Interviewer: The target is desulfoferrodoxin: MKELKFKKCMICGTVVEVLEGNGKLICCGQEMTELVPNSVDASFEKHVPTYEVEGNNIRAKVNHVMESDHYIEWIIVQTEKQVYKVNLKPGDVPELVAPYEKGSIIYAYCNKHGVWKKEVE

The starting binder is a nanobody, numbered sequentially along its chain: QVQLVETGGGLVQPGGSLRLSCTASGFTISDKDMNWVRQAPGKGLEWLSSIYSDGDETLYADSVKGRFTISRDNAKNTLYLQMNSLQPDDTAVYFCAKFPHSRYDGDPSYWGQGTQVTVSS

Modelled complex:
């Protein structure tokens, strides 16, 4: 299963997922920055997603503030053939329920601290 | 009234160093994520570095990583960029800036007027 790839413009904050290709993406006159999961020097316990198995599902969570200037903008669960996504606003509970599949990847995006991931075992 | 004022630019030979300063008035930089951005002649903006509000986390563009260091002195309300190993391609106007971190952040962007750095034999 190929991991999802994300890029961000560090000037305007535009975030994209690259579905296919290795082309050069330009925003605000510069090449967009790749958001490498788990690469930012910030608290792992506040950013790396956790999950609990609930029957045939997982409940993915992020232990993070949800403030207007600092929040988890989305959570994704990637399975072999499907992607489940929740878009979040400040004040939302940062959780996503998706089918349980061993080897799935949970991604979370913090507007300040980038993308973080956890593999489902 | 919000103002950002950059100083410390000038002419330097290749391989040289400069330290840029950015003094803020009208807001406290300790509460904000701060950025350095440059614009070379005839080119678009290039984000260089960010420092987060608590001063613990810094990010750098690949083009300057290892050569430039962002820092701040909250008591002086001043942001710094230490630039080492300067090359002609670093010639640009350098700006300090504060960007909104989400569409829910009510603060506008703030930009300084810029300071010229010229790297030339």
């Amino acid at each position: 299963m190929k991991e999802l790839k994300f890029k961000k413009c560090m000037i305007c904050g535009t975030v994209v997922e690259v579905l296919e290709g290795n082309g050069k993406l330009i925003c605000c006159g510069q090449e967009m920055t790749e958001l490498v999961p788990n690469s930012v020097d910030a608290s792992f316990e506040k950013h790396v997603p956790t999950y609990e198995v609930e029957g045939n599902n997982i409940r993915a969570k992020v232990n993070h503030v949800m403030e207007s200037d600092h929040y988890i903008e989305w959570i994704i669960v990637q399975t072999e053939k499907q992607v489940y996504k929740v878009n979040l606003k400040p004040g939302d509970v940062p959780e996503l329920v998706a089918p349980y599949e061993k080897g799935s990847i949970i991604y979370a995006y913090c507007n300040k601290h980038g993308v973080w991931k956890k593999e489902v075992e | 009234q919000v103002q950002l004022v950059e100083t410390g630019g000038g002419l330097v030979q290749p391989g040289g160093s400069l330290r840029l300063s950015c003094t803020a008035s009208g807001f406290t930089i300790s509460d904000k994520d701060m950025n350095w951005v440059r614009q070379a002649p005839g080119k678009g903006l290039e984000w260089l570095s960010s420092i987060y509000s608590d001063g613990d986390e810094t990010l750098y563009a690949d083009s300057v990583k290892g050569r430039f260091t962002i820092s701040r002195d909250n008591a002086k309300n001043t942001l710094y960029l230490q630039m080492n190993s300067l090359q002609p391609d670093d010639t640009a106007v350098y700006f300090c800036a504060k960007f909104p971190h989400s569409r829910y952040d009510g603060d506008p962007s703030y930009w300084g007027q810029g300071t010229q750095v010229t790297v030339s034999s």

Designer: All the structures and outcomes here are computed predictions about the interface, not measurements.

Interviewer: The first variant makes F99L and S102G in the binder's CDR3. Phe99 rests on target Ile11, while Ser102 touches target Tyr71 and hydrogen-bonds to the Ser68 backbone. What happens?

Designer: The pair is predicted to be harmless but no better, so the start remains the working design. Leu99 still meets Ile11. Gly102 loses the serine's bond, but binder Arg103 gains backbone bonds to target Tyr71 and Glu73, which may compensate.

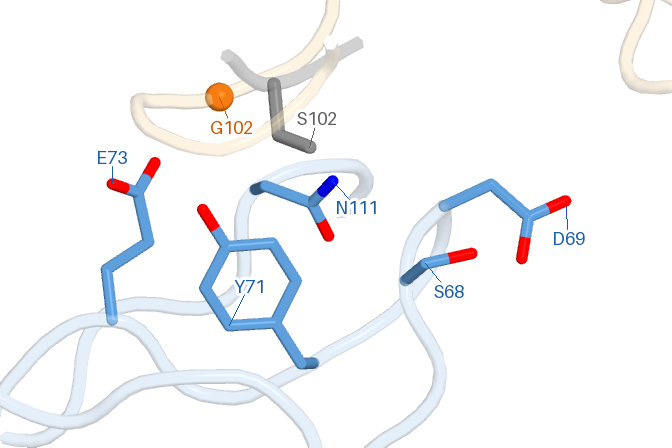
S102G is shown with the old side chain gray, the new residue orange, and target residues including Ser68, Tyr71 and Glu73 blue. The close-ups each come from a single predicted structure, whose polar contacts are dashed; the text goes by what most predictions agree on, which may be fewer bonds.

Interviewer: What about D33E with Y104M? Asp33 in CDR1 forms a salt bridge with target Lys112, and Tyr104 in CDR3 lies against target Ser68, Tyr71, Lys89 and Pro90.

Designer: That ranks far lower, and the binder cannot be placed reliably. Glutamate may be too long for the bridge, or flexible methionine a poor substitute for a flat ring.

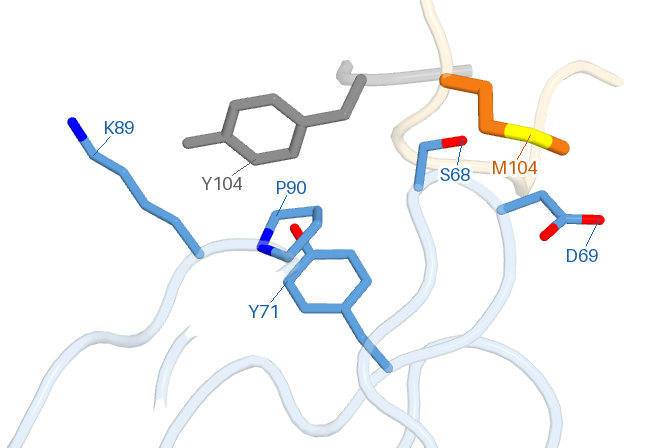
Y104M is overlaid on the earlier pose, beside target Ser68, Tyr71, Lys89 and Pro90.

Interviewer: And D31F with H101N? Asp31 in CDR1 has no stable contact. His101 in CDR3 touches target Lys112 and makes a backbone hydrogen bond to Asn111.

Designer: This comes out ahead in the prediction and becomes the working design. Asn101 keeps the backbone bond and leans on target Asp69 instead of Lys112, while Phe31 finds no lasting partner. A smaller polar residue may suit position 101, though neither change is isolated.

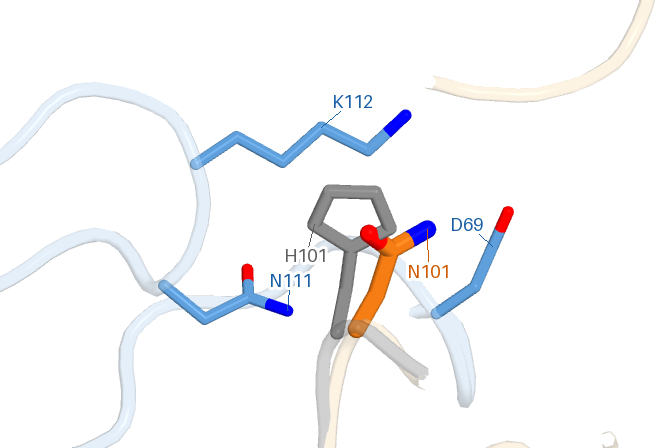
H101N appears with target Asp69, Asn111 and Lys112.

Interviewer: Take Y52F with Y104N. Tyr52 in CDR2 sits against target Lys112 and His113 and hydrogen-bonds to the Lys112 backbone. Tyr104 covers the patch around target Tyr71.

Designer: The variant falls far behind in the prediction. Phe52 keeps the packing without the bond, but Asn104 has no steady contact, and binder Asn101 and Ser102 lose their hydrogen bonds. Removing the ring at 104 probably loosens CDR3.

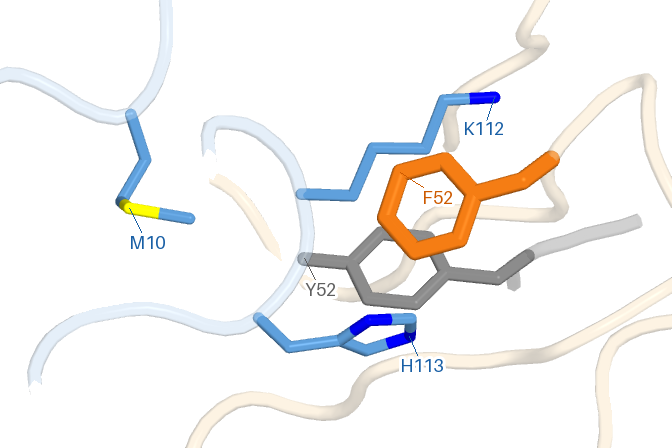
Y52F is shown beside target Met10, Lys112 and His113.

Interviewer: How do Y52Q and S102L fare? They replace the ring on target Lys112 and His113, and the serine bonded to target Ser68.

Designer: They are predicted to be very harmful, leaving no trustworthy binding arrangement. Glutamine lacks an aromatic face and leucine's side chain cannot hydrogen-bond, so either could be responsible.

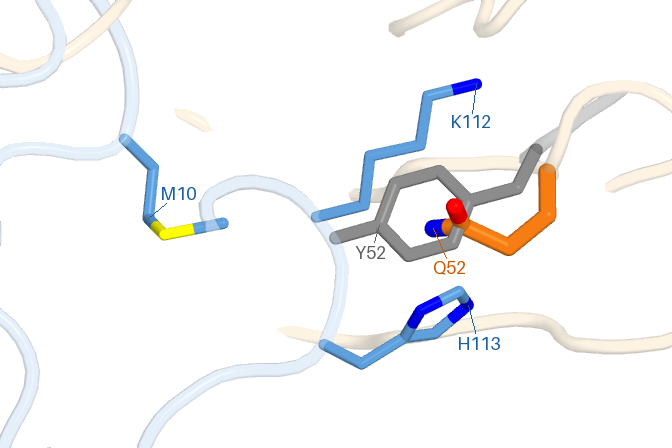
Y52Q is laid onto the earlier pose near target Met10, Lys112 and His113.

Interviewer: Consider N101F with Y104H. Asn101 contacts target Asp69 and Asn111, and Tyr104 spans the target patch including Tyr71 and Pro90.

Designer: Binding is much less likely, by the model, and no clear pose emerges. Phenylalanine may be too bulky and nonpolar for its neighbors, while histidine offers a smaller, more polar ring than tyrosine.

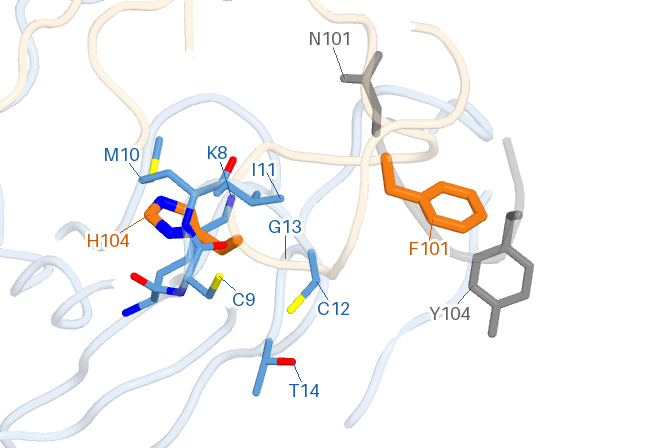
Y104H and N101F are overlaid on the earlier pose, with target Lys8 through Thr14 drawn.

Interviewer: What of D33Q with Y52Q? Both original residues hold target Lys112, one by charge and the other by packing and a hydrogen bond.

Designer: It ranks far lower, with the binder's position uncertain. Neutral glutamine cannot form a salt bridge and the ring is gone too, which plausibly leaves that lysine poorly held.

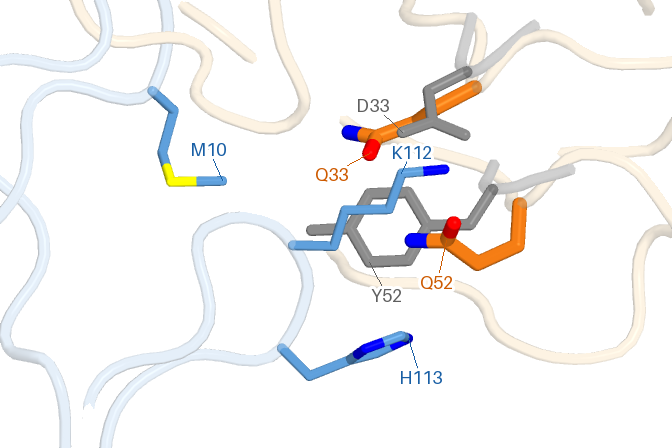
Y52Q and D33Q are superimposed on the earlier pose beside target Met10, Lys112 and His113.

Interviewer: Suppose the changes are Y52E and N101A, where Tyr52 meets target Lys112 and His113, and Asn101 meets target Asp69 and Asn111.

Designer: The prediction puts that far behind, without a dependable pose. Glutamate near a lysine sounds attractive, but charge may not replace the ring's packing. Trimming Asn101 could also contribute.

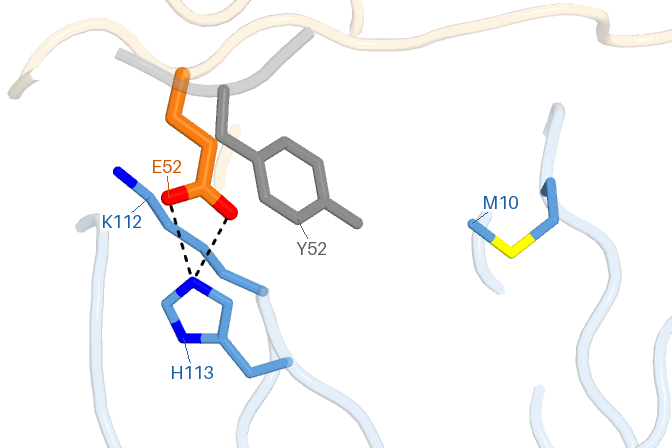
Y52E appears with target Met10, Lys112 and His113.

Interviewer: And Y52F with Y104L? These alter the tyrosine on target Lys112 and the one on target Tyr71 and Pro90.

Designer: Together they are predicted to be strongly harmful, and no convincing complex forms. Phenylalanine removes only a hydroxyl, so I suspect the larger change: branched leucine may not cover the surface that Tyr104 does.

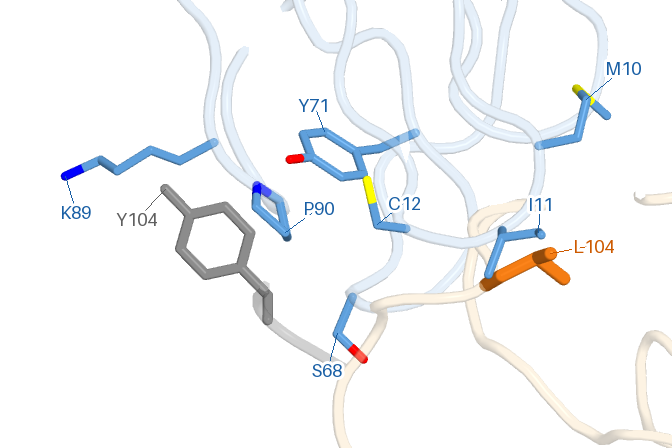
Y104L is laid onto the earlier pose, with target residues including Ser68, Tyr71, Lys89 and Pro90.

Interviewer: How about F99W with D105N, both in CDR3? Phe99 contacts target Ile11, while Asp105 only grazes target Ser68 and Asp69.

Designer: This variant ranks much lower and has no reliable placement. Tryptophan may be too large for the space beside Ile11, although losing the charge at 105 could matter too.

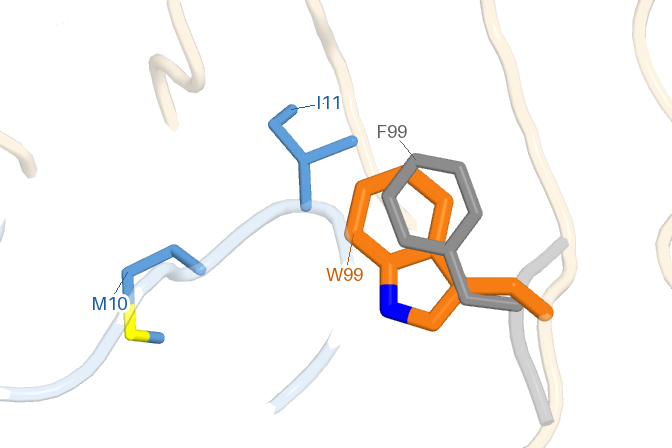
F99W is shown next to target Met10 and Ile11.

Interviewer: What happens with N101F and S102G? Asn101 bonds through its backbone to target Asn111, and Ser102 bonds to target Ser68.

Designer: The model makes binding far less likely and leaves the pose unresolved. Glycine was tolerated earlier alongside F99L, whereas both variants with Phe101 fare badly, so suspicion falls on the phenylalanine.

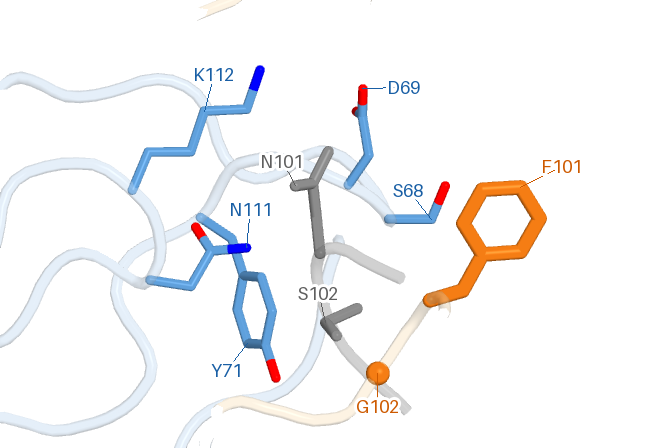
N101F and S102G are overlaid on the earlier pose near target Ser68, Asp69, Asn111 and Lys112.

Interviewer: Take Y52F with F99L. Tyr52 lies on target Lys112 and His113, bonding to the lysine's backbone, and Phe99 lies on target Ile11.

Designer: That ranks higher and becomes the working design. Phe52 keeps both packing contacts, so the hydroxyl appears dispensable. Leu99 only brushes target Met10 and Ile11, but binder Val37 now reaches Ile11 and binder Pro100 meets target Cys12, while binder positions 101 and 102 lose some packing. The smaller leucine may let its neighbors settle closer, though the credit belongs to the pair.

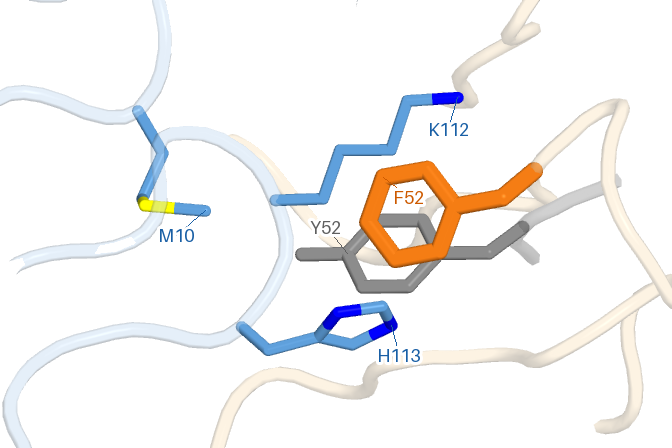
Y52F is drawn with target Met10, Lys112 and His113.

Interviewer: What about F52S with S102D? Phe52 rests on target Lys112 and His113, and Ser102 bonds to the backbone of target Ser68.

Designer: It comes out far behind in the prediction, with no credible pose. Serine gives up the ring, and aspartate may be repelled by target Asp69.

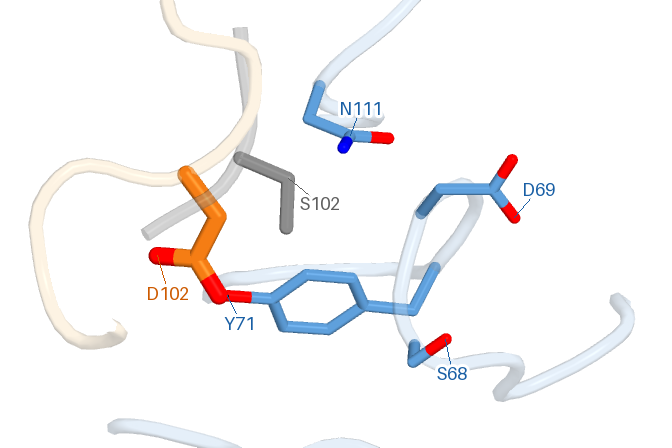
S102D appears among target Ser68, Asp69, Tyr71 and Asn111.

Interviewer: And E57T with S109V? Glu57 in CDR2 touches and hydrogen-bonds to target His113. Ser109 in CDR3 has no consistent contact.

Designer: The pair is predicted to be helpful, and both changes join the working design. Thr57 keeps the bond with a shorter, neutral side chain, and Val109 still has no regular partner. Binder Asp54 loses a hydrogen bond to target His70 and a salt bridge to Lys112, so the contacts do not readily explain the gain.

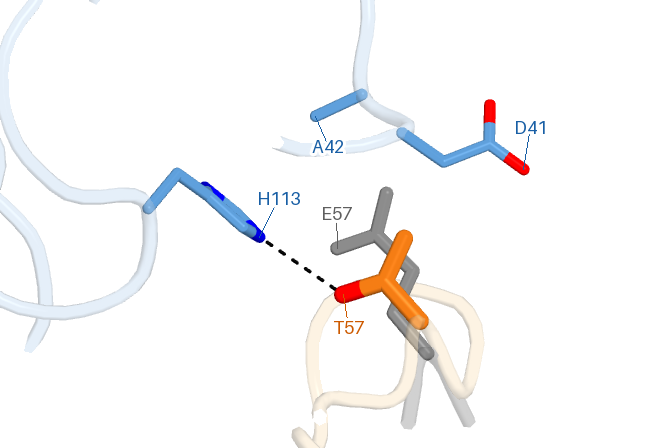
E57T is shown with target Asp41, Ala42 and His113.

Interviewer: Consider D54E with Y104T. Asp54 in CDR2 now hydrogen-bonds to target His113, and Tyr104 still covers target Ser68, Tyr71, Lys89 and Pro90.

Designer: It ranks far lower, so the working design stands. Glu54 touches target His70 but sits near the target's negative Glu67 and Asp69. Thr104 bonds to the Ser68 backbone and packs against Pro90 alone. Charge repulsion and lost packing may both contribute.

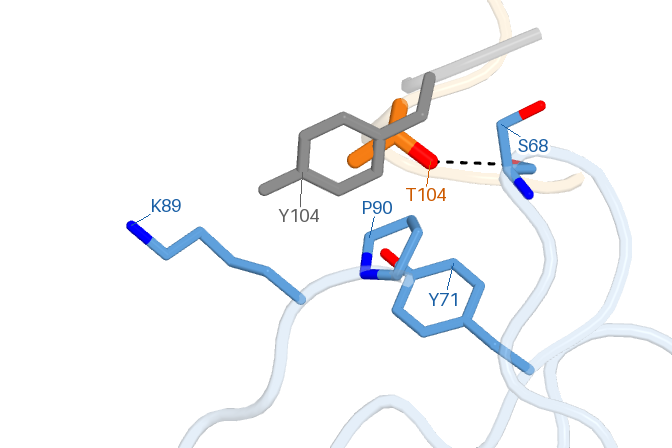
Y104T is drawn beside target Ser68, Tyr71, Lys89 and Pro90.

Interviewer: Which design is best overall?

Designer: The one carrying D31F, Y52F, E57T, F99L, H101N and S109V. It ranks far higher than the start, with a confidently predicted interface: QVQLVETGGGLVQPGGSLRLSCTASGFTISFKDMNWVRQAPGKGLEWLSSIFSDGDTTLYADSVKGRFTISRDNAKNTLYLQMNSLQPDDTAVYFCAKLPNSRYDGDPVYWGQGTQVTVSS

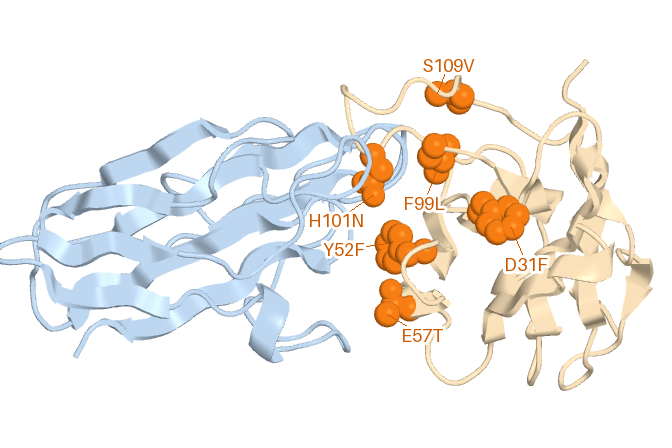
The whole final complex shows the target in pale blue, the binder in pale orange, and side chains that differ from the start as orange spheres.

Interviewer: So what does this target want from a binder?

Designer: The predictions favor two aromatic anchors: Tyr104 across target Ser68, Tyr71, Lys89 and Pro90, and a ring at 52 against target Lys112 and His113, where phenylalanine suffices. Binder Asp33 supplies a negative charge for that lysine, and the short polar Asp54 and Thr57 hydrogen-bond to that histidine.

They also favor hydrophobic cover for target Met10, Ile11 and Cys12, provided by binder Val37, Leu45, Trp47, Leu99 and Pro100. Small polar residues suit binder positions 101 and 102, with Asn101 bonding to target Lys8 and Asn111, and Ser102 to target Ser68.

They disfavor variants that replace Tyr104 or Asp33, remove the ring at 52, put tryptophan at 99 or phenylalanine at 101, put leucine or aspartate at 102, or extend the acid at 54 toward target Glu67 and Asp69. Because the changes come in pairs, each of these warnings is an inference.